# Designing a nanobody against a Flavobacteriales cytidine deaminase

## The surface under the binder

What does the binder cover? The target is a cytidine deaminase from Flavobacteriales, an enzyme family that converts cytidine to uridine, and the binder is a nanobody. Every pose and every binding outcome here comes from computation, and nothing has been measured in a laboratory.

Target: MKKKEINLKFSQGILSEIDQCDQELVNNAIASLKDAYAPYSGFQVGASILLENGEIINGSNQENVAYPSGLCAERVAIFYASSNYPNIRIVKMAISVQAVDFNINDVISPCGACRQVMAEYEENQNHPIQIILHSPNNDILIVDRVQDLLPFMFKSPHLKKH

Starting binder: QVQLVESGGGLVQAGGSLRLSCAASESISDILSMGWFRQAPGPEREFVATIYIGVKYRYYRNSVKGRFTISRDNAKNTVYLQMNNMKPEDTAVYYCAASDRHTSDLEERYDYWGQGTQVTVSS

Predicted structure:
């Protein structure tokens, strides 16, 4: 058995300490929180995608009484970007959160389903997507690529027939 | 190690144009951002422009938008800064920089730096 290791790099800080273009992207994610439809959980998520052409695509979570029919903010944004800009690569995604009924003290990472969705789009475009996670107290966590959130993503060349 | 070499600096009249080049000494497969900073007499370098490698994204300091254009020649590992409608306040030493991350205006995030090239804009 051969021993192997993966080193994960990330940056931590506060909103005022990051690049100005990243602050703008985070502010777009924050502004998207108000558009969340979260009557069941009260947990609101805003997402903002920077495309390589400079376009910014926003999204917010959209819940449903049939919970599996809901869609997270990350997927709202990435599916819209892919559908409307199919040949334009994604450079960055900022994600912000808030809750109606409790305080959020730490950054919240994407759920496993959203990690797999983002990972496939990163793989297909062959260029890293930087992920910027924001908390209500302006804490920031930056991961340089989606693969660092999901190093062993579900994929198989045999399943992608087209 | 990656080494960056700037060229194309010099003297230009106000309203004129110059084109700076930044050539990398070897293949830079891990570099995701290249940019330009400038330093006039004073303590701090100021961000000018950045381009992301492998994608089309570009970011500019507001005072140079519409006058300066950053571009890349994929075949030559070279980044250019086309400076048009130049003003006396553009006078500075211009530095090329590179990072293994998507970054823009924070100079501490750039790992590699050129030696600088002087640009002087006369009235």
């Amino acid at each position: 058995m051969k021993k192997k290791e993966i080193n994960l790099k990330f940056s931590q800080g506060i909103l005022s300490e990051i690049d100005q273009c990243d602050q703008e992207l985070v502010n777009n994610a924050i502004a998207s929180l108000k558009d969340a439809y979260a009557p069941y959980s009260g947990f609101q998520v805003g997402a903002s995608i920077l495309l390589e052409n400079g376009e910014i695509i926003n999204g917010s979570n959209q819940e449903n009484v049939a919970y599996p029919s809901g869609l997270c903010a990350e997927r709202v944004a990435i599916f819209y970007a892919s559908s409307n800009y199919p040949n334009i690569r994604i450079v960055k995604m900022a994600i912000s959160v808030q809750a109606v009924d409790f305080n959020i003290n730490d950054v919240i990472s994407p759920c496993g389903a959203c990690r797999q969705v983002m990972a496939e789009y990163e793989e297909n475009q062959n260029h890293p997507i930087q992920i910027i996670l924001h908390s209500p107290n302006n804490d920031i966590l930056i991961v340089d690529r989606v693969q660092d959130l999901l190093p062993f993503m579900f994929k198989s060349p045999h399943l992608k027939k087209h | 190690q990656v080494q960056l070499v700037e060229s194309g600096g010099g003297l230009v009249q106000a309203g004129g144009s110059l084109r700076l080049s930044c050539a990398a000494s070897e293949s830079i497969s891990d570099i995701l951002s290249m940019g330009w900073f400038r330093q006039a007499p004073g303590p701090e370098r100021e961000f000018v422009a950045t381009i992301y490698i492998g994608v089309k994204y570009r970011y500019y300091r507001n005072s140079v938008k519409g006058r300066f254009t950053i571009s890349r020649d994929n075949a030559k590992n070279t980044v250019y800064l086309q400076m048009n409608n130049m003003k006396p306040e553009d006078t500075a030493v211009y530095y090329c920089a590179a990072s293994d991350r998507h970054t823009s205006d924070l100079e501490e995030r750039y790992d590699y730096w050129g030696q600088g090239t002087q640009v002087t804009v006369s009235s």

Residues are numbered sequentially along each chain, not by an antibody scheme. The covered surface joins a helix end and its loop (E17, I18, D19, Q20, C21) to strands and loops carrying L50, E52, R89, V91, K92, H127, P128, Q130 and D144. It mixes greasy patches with charges of both signs. The binder meets it mainly with CDR2 and CDR3, while L32 in CDR1 rests on the target's P128. Each mutant below is made from the best design so far and compared with it.

## CDR2 beside L50 and E52, CDR3 beside D19

May I ask whether the Y57R mutant is predicted to bind the target less or more avidly than the best design so far?

Result: Much less avidly, by prediction, so the starting design stays the best. In CDR2, Y57 lies against the target's L50 and shares a backbone-to-backbone hydrogen bond with E52. With R57 the modelling settles on no trustworthy pose. A likely reason is that a charged side chain is a poor partner for greasy L50.

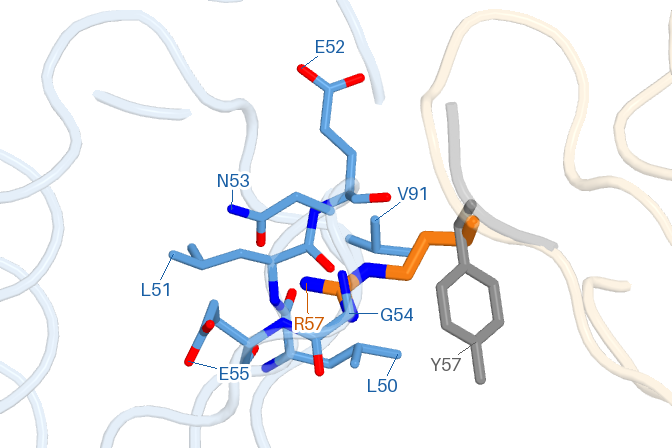
Y57R, with the old side chain in gray, the new one in orange and target residues including L50, E52 and V91 in blue, laid onto the earlier design's pose. Only one of the repeated predictions is pictured each time, with dashes for its possible hydrogen bonds; the text follows the consensus of the predictions, so the two can differ.

Quick question: does K56D make the binder bind the target better?

Result: No, predicted binding stays about the same, and the swap is not carried forward. K56, also in CDR2, rests on the target's E52 and hydrogen-bonds to it through its own backbone. D56 keeps the backbone bond but loses the side-chain contact, and the binder's H102 no longer leans on H127. The surviving bond may explain the tolerance, since it does not depend on the side chain that places a second negative charge near E52.

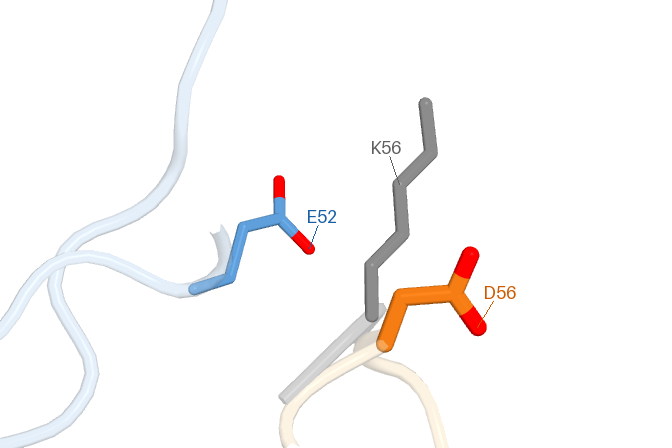
K56D beside the target's E52.

What is the expected binding outcome of T103K relative to the best design so far?

Result: Likely strongly impaired, so K56 and T103 both stay. T103 sits in CDR3 and hydrogen-bonds to the target's D19. K103 only just reaches D19, and neighboring D105 loses its backbone bond to D19 while gaining contact with Q20. Opposite charges should attract here, so the inference is that lysine's size, not its charge, is the problem.

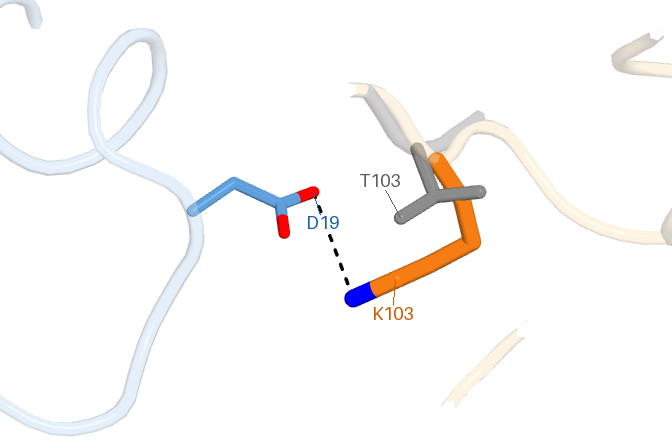
T103K beside the target's D19.

## CDR3 near Q130 and D144, CDR2 near H127

May I ask whether the R101T mutant is predicted to bind less or more avidly than the best design so far?

Result: More avidly, by prediction, and it becomes the best design so far. In CDR3, R101 hydrogen-bonds to the target's S11 and lies against D144. T101 gives up S11 and hydrogen-bonds to Q130 and D144 instead. Elsewhere, the binder's D100 forms a salt bridge with K9, and D105 touches Q20. A short polar side chain seems to suit this polar spot, though the changes nearby may share in the gain.

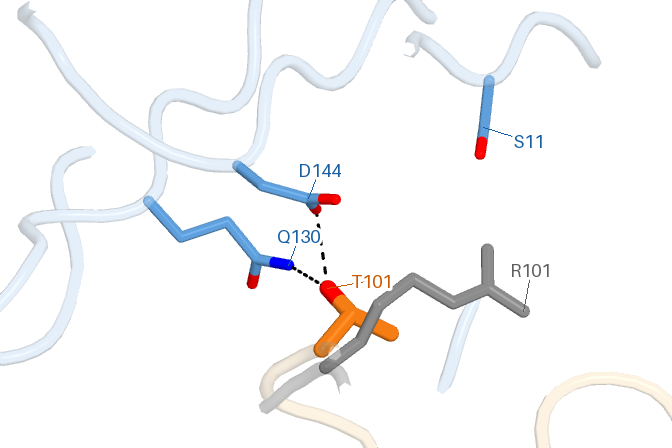
R101T with the target's S11, Q130 and D144.

Quick question: does I53P make the binder bind the target better?

Result: No, it is predicted to bind much worse, and I53 is kept. This CDR2 residue makes only a marginal contact with the target's H127, and P53 leaves the model without a dependable pose. So slight a contact does not explain so large a drop. Proline's rigidity may disturb the loop, but that is a guess.

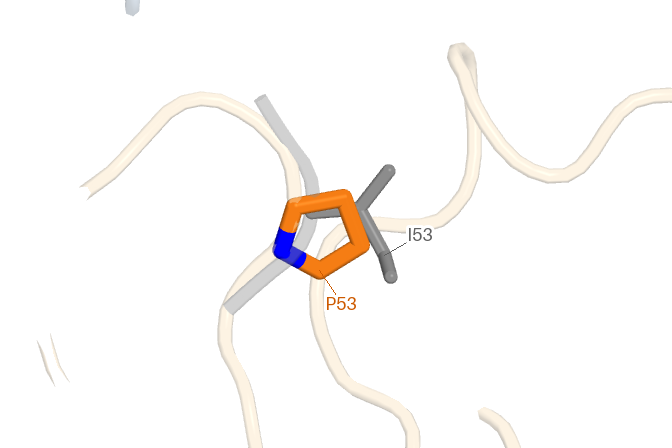
I53P laid onto the earlier design's pose, with no target residue close enough to be drawn.

What is the expected binding outcome of V55T relative to the best design so far?

Result: Likely strongly impaired, so V55 remains. In the middle of CDR2, V55 nestles against the target's E52, R89 and H127. For T55 no reliable pose emerges, so its new contacts cannot be read. The two side chains are close in size, which points to threonine's added polarity as the possible fault.

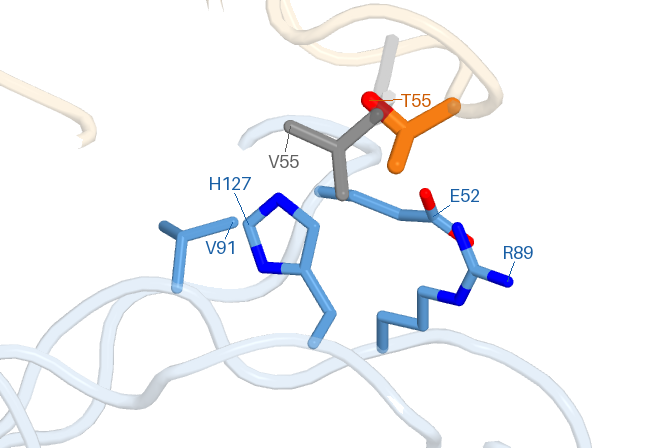
V55T with the target's E52, R89, V91 and H127.

## CDR3 around I18, D19 and C21

May I ask whether the Y57F + D100Q + S104T + L106V mutant is predicted to bind less or more avidly than the best design so far?

Result: More avidly, by prediction, and all four swaps are carried forward on top of R101T. In CDR2, F57 still covers the target's L50. In CDR3, Q100 loses the salt bridge with K9, and T104 keeps its backbone bond to D19 while adding contact with C21. V106 still touches I18 and D19 and keeps its backbone bond to D19. The extra contact at C21 may help, but the four swaps arrive together and none can be credited alone.

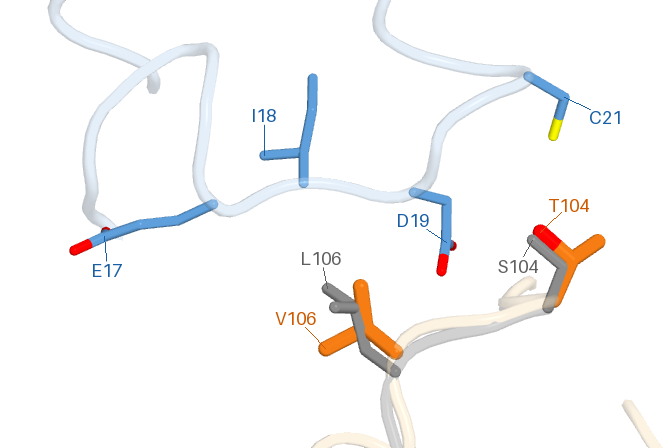
L106V and S104T with the target's E17, I18, D19 and C21.

Quick question: does T104L make the binder bind the target better?

Result: No, it is predicted to bind worse, and T104 stays. L104 keeps the backbone bond to D19 and the contact with C21, and even adds side-chain contact with D19. More contact does not bring better predicted binding here, perhaps because a greasy side chain is a poor match for a charged aspartate.

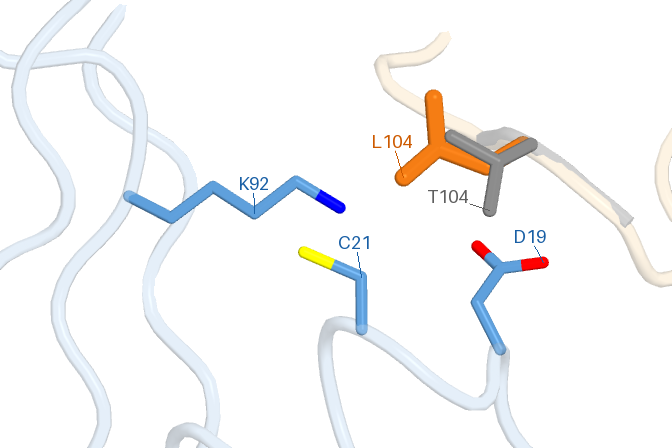
T104L with the target's D19, C21 and K92.

What is the expected binding outcome of V106Y relative to the best design so far?

Result: Likely impaired, so V106 stays. V106 lies against the target's I18 and D19. Y106 keeps the backbone bond to D19 but moves its side chain to E17, where it touches the residue and hydrogen-bonds to its backbone. The binder's H102 also gains a backbone bond to K92. The new bonds do not make up the difference, and a plausible reason is the lost greasy contact with I18.

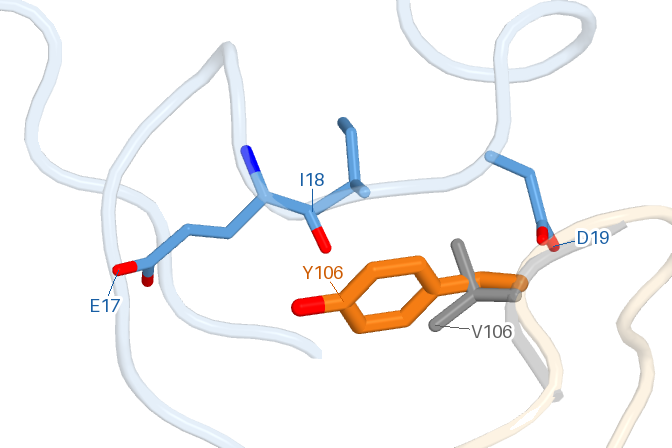
V106Y with the target's E17, I18 and D19.

## CDR2 across E52, R89 and K92

May I ask whether the V55H mutant is predicted to bind less or more avidly than the best design so far?

Result: Much less avidly, by prediction, so V55 is kept again. H55 holds the old contacts with the target's E52, R89 and H127, and adds a hydrogen bond to E52 and contact with V91. Meanwhile the binder's H102 loses its contacts with V91 and H127, including a hydrogen bond to H127. The larger histidine probably crowds H102 out.

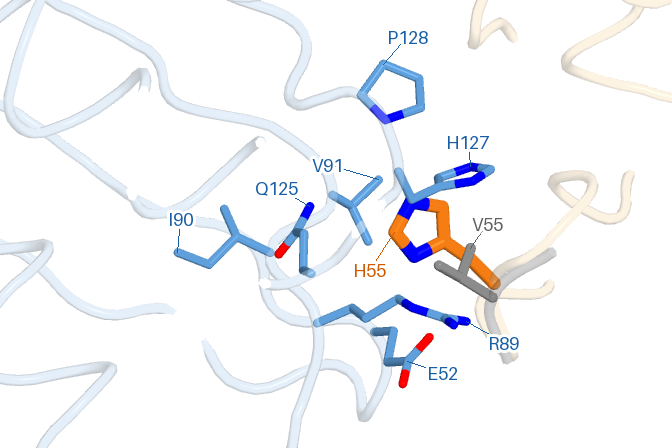
V55H with target residues including E52, R89, V91 and H127.

Quick question: does V55G + R58T + T104S + V106K make the binder bind the target better?

Result: No, it is predicted to bind much worse, and none of the four swaps is kept. V55, T104 and V106 all touch the target beforehand, while R58 has no steady contact. The mutant yields no pose worth trusting. Glycine removes the side chain that covers E52, R89 and H127, and lysine puts a charge beside I18. Either could hurt, but the group cannot be untangled.

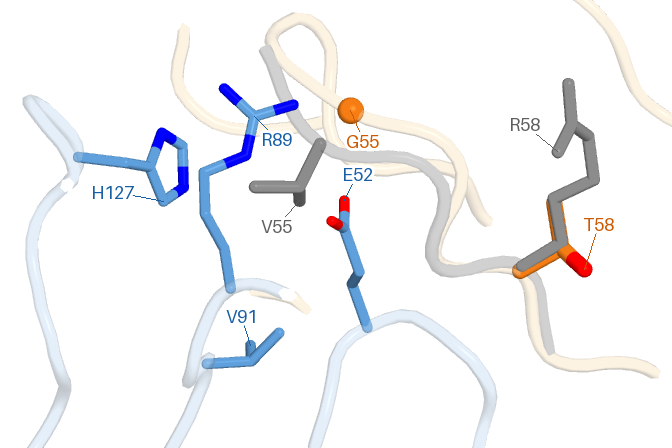
V55G and R58T laid onto the earlier design's pose, with the target's E52, R89, V91 and H127.

What is the expected binding outcome of Y52W relative to the best design so far?

Result: Likely strongly impaired, so Y52 stays. Early in CDR2, Y52 lies against the target's V91 and K92 and hydrogen-bonds to K92. W52 still touches both and reaches L50, but loses that bond. Around it, V55 leaves R89, K56 loses its backbone bond to E52, and F57 leaves L50. New contacts by T101, H102 and R109 do not compensate. Tryptophan's extra bulk probably pushes its neighbors aside.

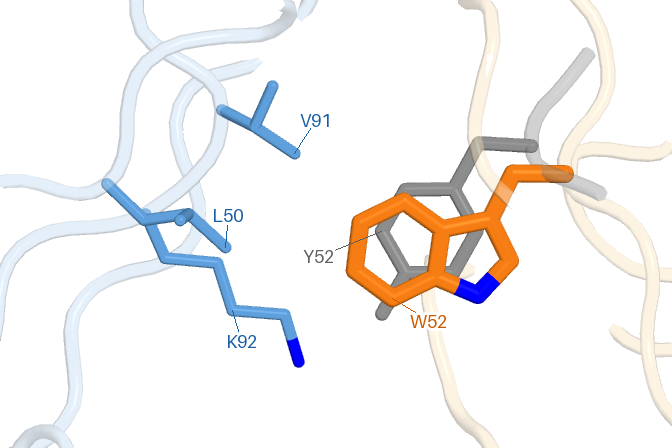
Y52W with the target's L50, V91 and K92.

## D19, R89, C21 and the edge at P128

May I ask whether the T103N mutant is predicted to bind less or more avidly than the best design so far?

Result: Much less avidly, by prediction, so T103 is retained. N103 makes only a glancing contact with the target's D19, in place of threonine's hydrogen bond. T104 gains a hydrogen bond to D19, but T101 loses its bonds to Q130 and D144. Asparagine is polar too, so polarity alone does not seem enough, and threonine's smaller size may matter.

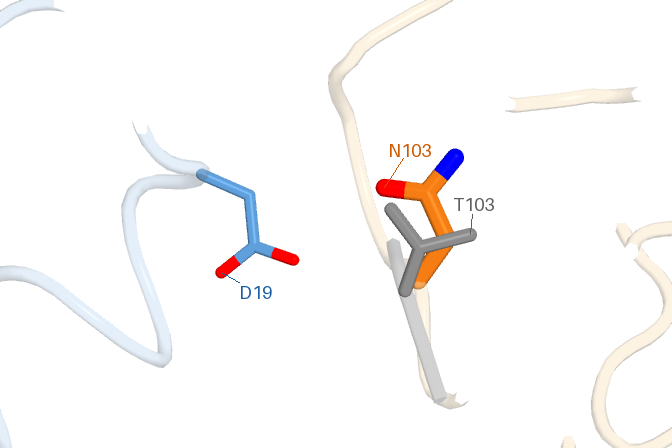
T103N beside the target's D19.

Quick question: does G54V make the binder bind the target better?

Result: No, it is predicted to bind worse, and G54 stays. In CDR2, G54 offers a backbone hydrogen bond to the target's R89. V54 loses it and leans on H127 instead. Farther away, L32 leaves P128 and T101 loses its bonds to Q130 and D144. A side chain where glycine has none probably takes up room the backbone contact needs.

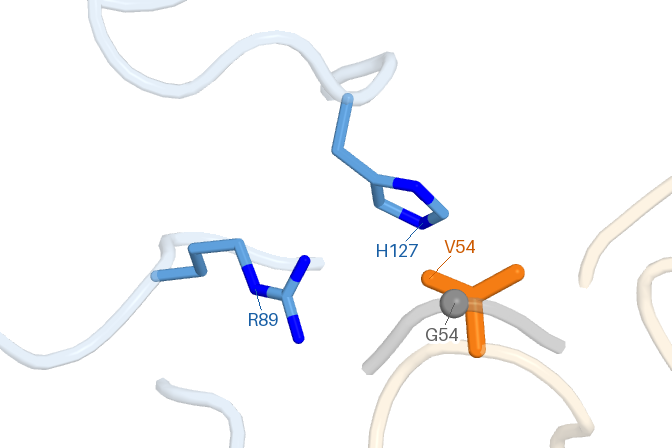
G54V with the target's R89 and H127.

What is the expected binding outcome of Y59P relative to the best design so far?

Result: Likely impaired, so Y59 stays. Late in CDR2, Y59 rests on the target's C21, and P59 has no steady contact at all. T104 also leaves C21, though it gains a hydrogen bond to D19. Proline is probably too small to replace the broad tyrosine ring.

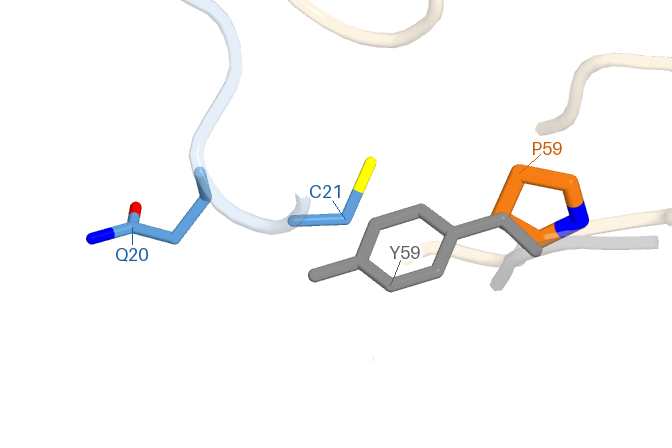
Y59P with the target's Q20 and C21.

May I ask whether the L32G + Y52D + G54N + V106R mutant is predicted to bind less or more avidly than the best design so far?

Result: Much less avidly, by prediction, and none of these swaps is carried forward. Beforehand, L32 touches the target's P128, Y52 holds V91 and K92, G54 bonds to R89, and V106 covers I18. The mutant has no pose firm enough to read. Losing greasy or aromatic side chains at three positions may contribute, but the blame cannot be divided.

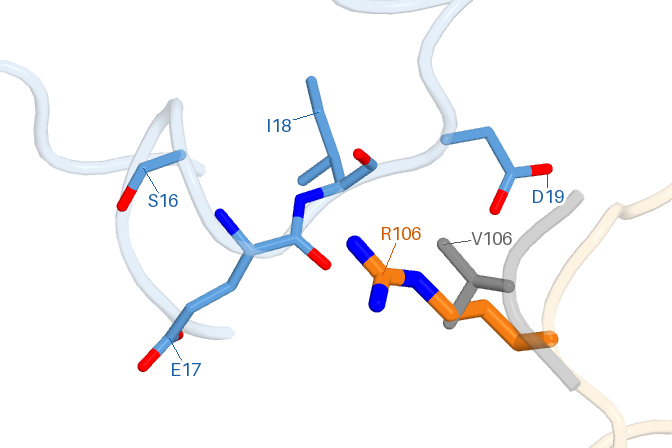
V106R with the target's S16, E17, I18 and D19.

## The best design overall

Which design leads? It is the one carrying R101T + Y57F + D100Q + S104T + L106V, predicted to bind better than the starting design, with a confidently modelled interface.

Best design: QVQLVESGGGLVQAGGSLRLSCAASESISDILSMGWFRQAPGPEREFVATIYIGVKFRYYRNSVKGRFTISRDNAKNTVYLQMNNMKPEDTAVYYCAASQTHTTDVEERYDYWGQGTQVTVSS

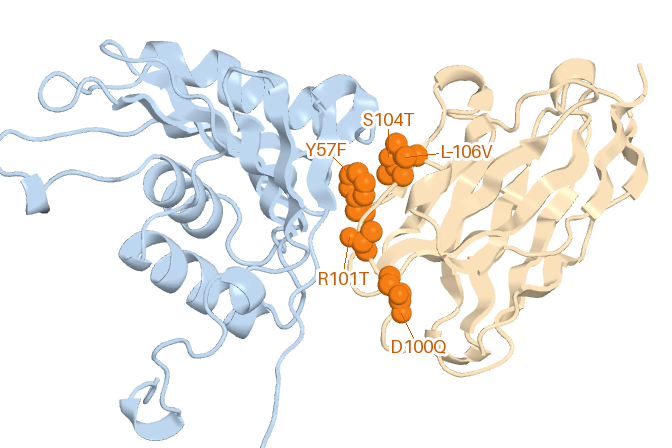
The whole final complex, with the target in pale blue, the binder in pale orange and the side chains that differ from the start as orange spheres.

## What this target wants from a binder

Which positions carry the interface? In CDR2, the predictions favor tyrosine at 52, against V91 and K92, and valine at 55, where threonine and histidine each fail badly. They favor glycine at 54 and tyrosine at 59. An aromatic ring suits 57, beside L50: tyrosine and phenylalanine both appear in good designs, while arginine fails. Position 56 tolerates a swap from lysine to aspartate.

In CDR3, threonine is favored at 101, near Q130 and D144, and at 103, where both lysine and asparagine lose the bond to D19. At 104, threonine is favored over leucine. At 106, leucine and valine both serve beside I18, and tyrosine does worse. The separate merits of F57, Q100, T104 and V106 remain unproven, because they arrive together.

What should be avoided? The predictions speak against proline at 53 or 59, added bulk at 52 or 54, and trading a well-fitted contact for a merely larger one. Charge at 106 and the loss of L32 look risky, but they are tried only within failing groups.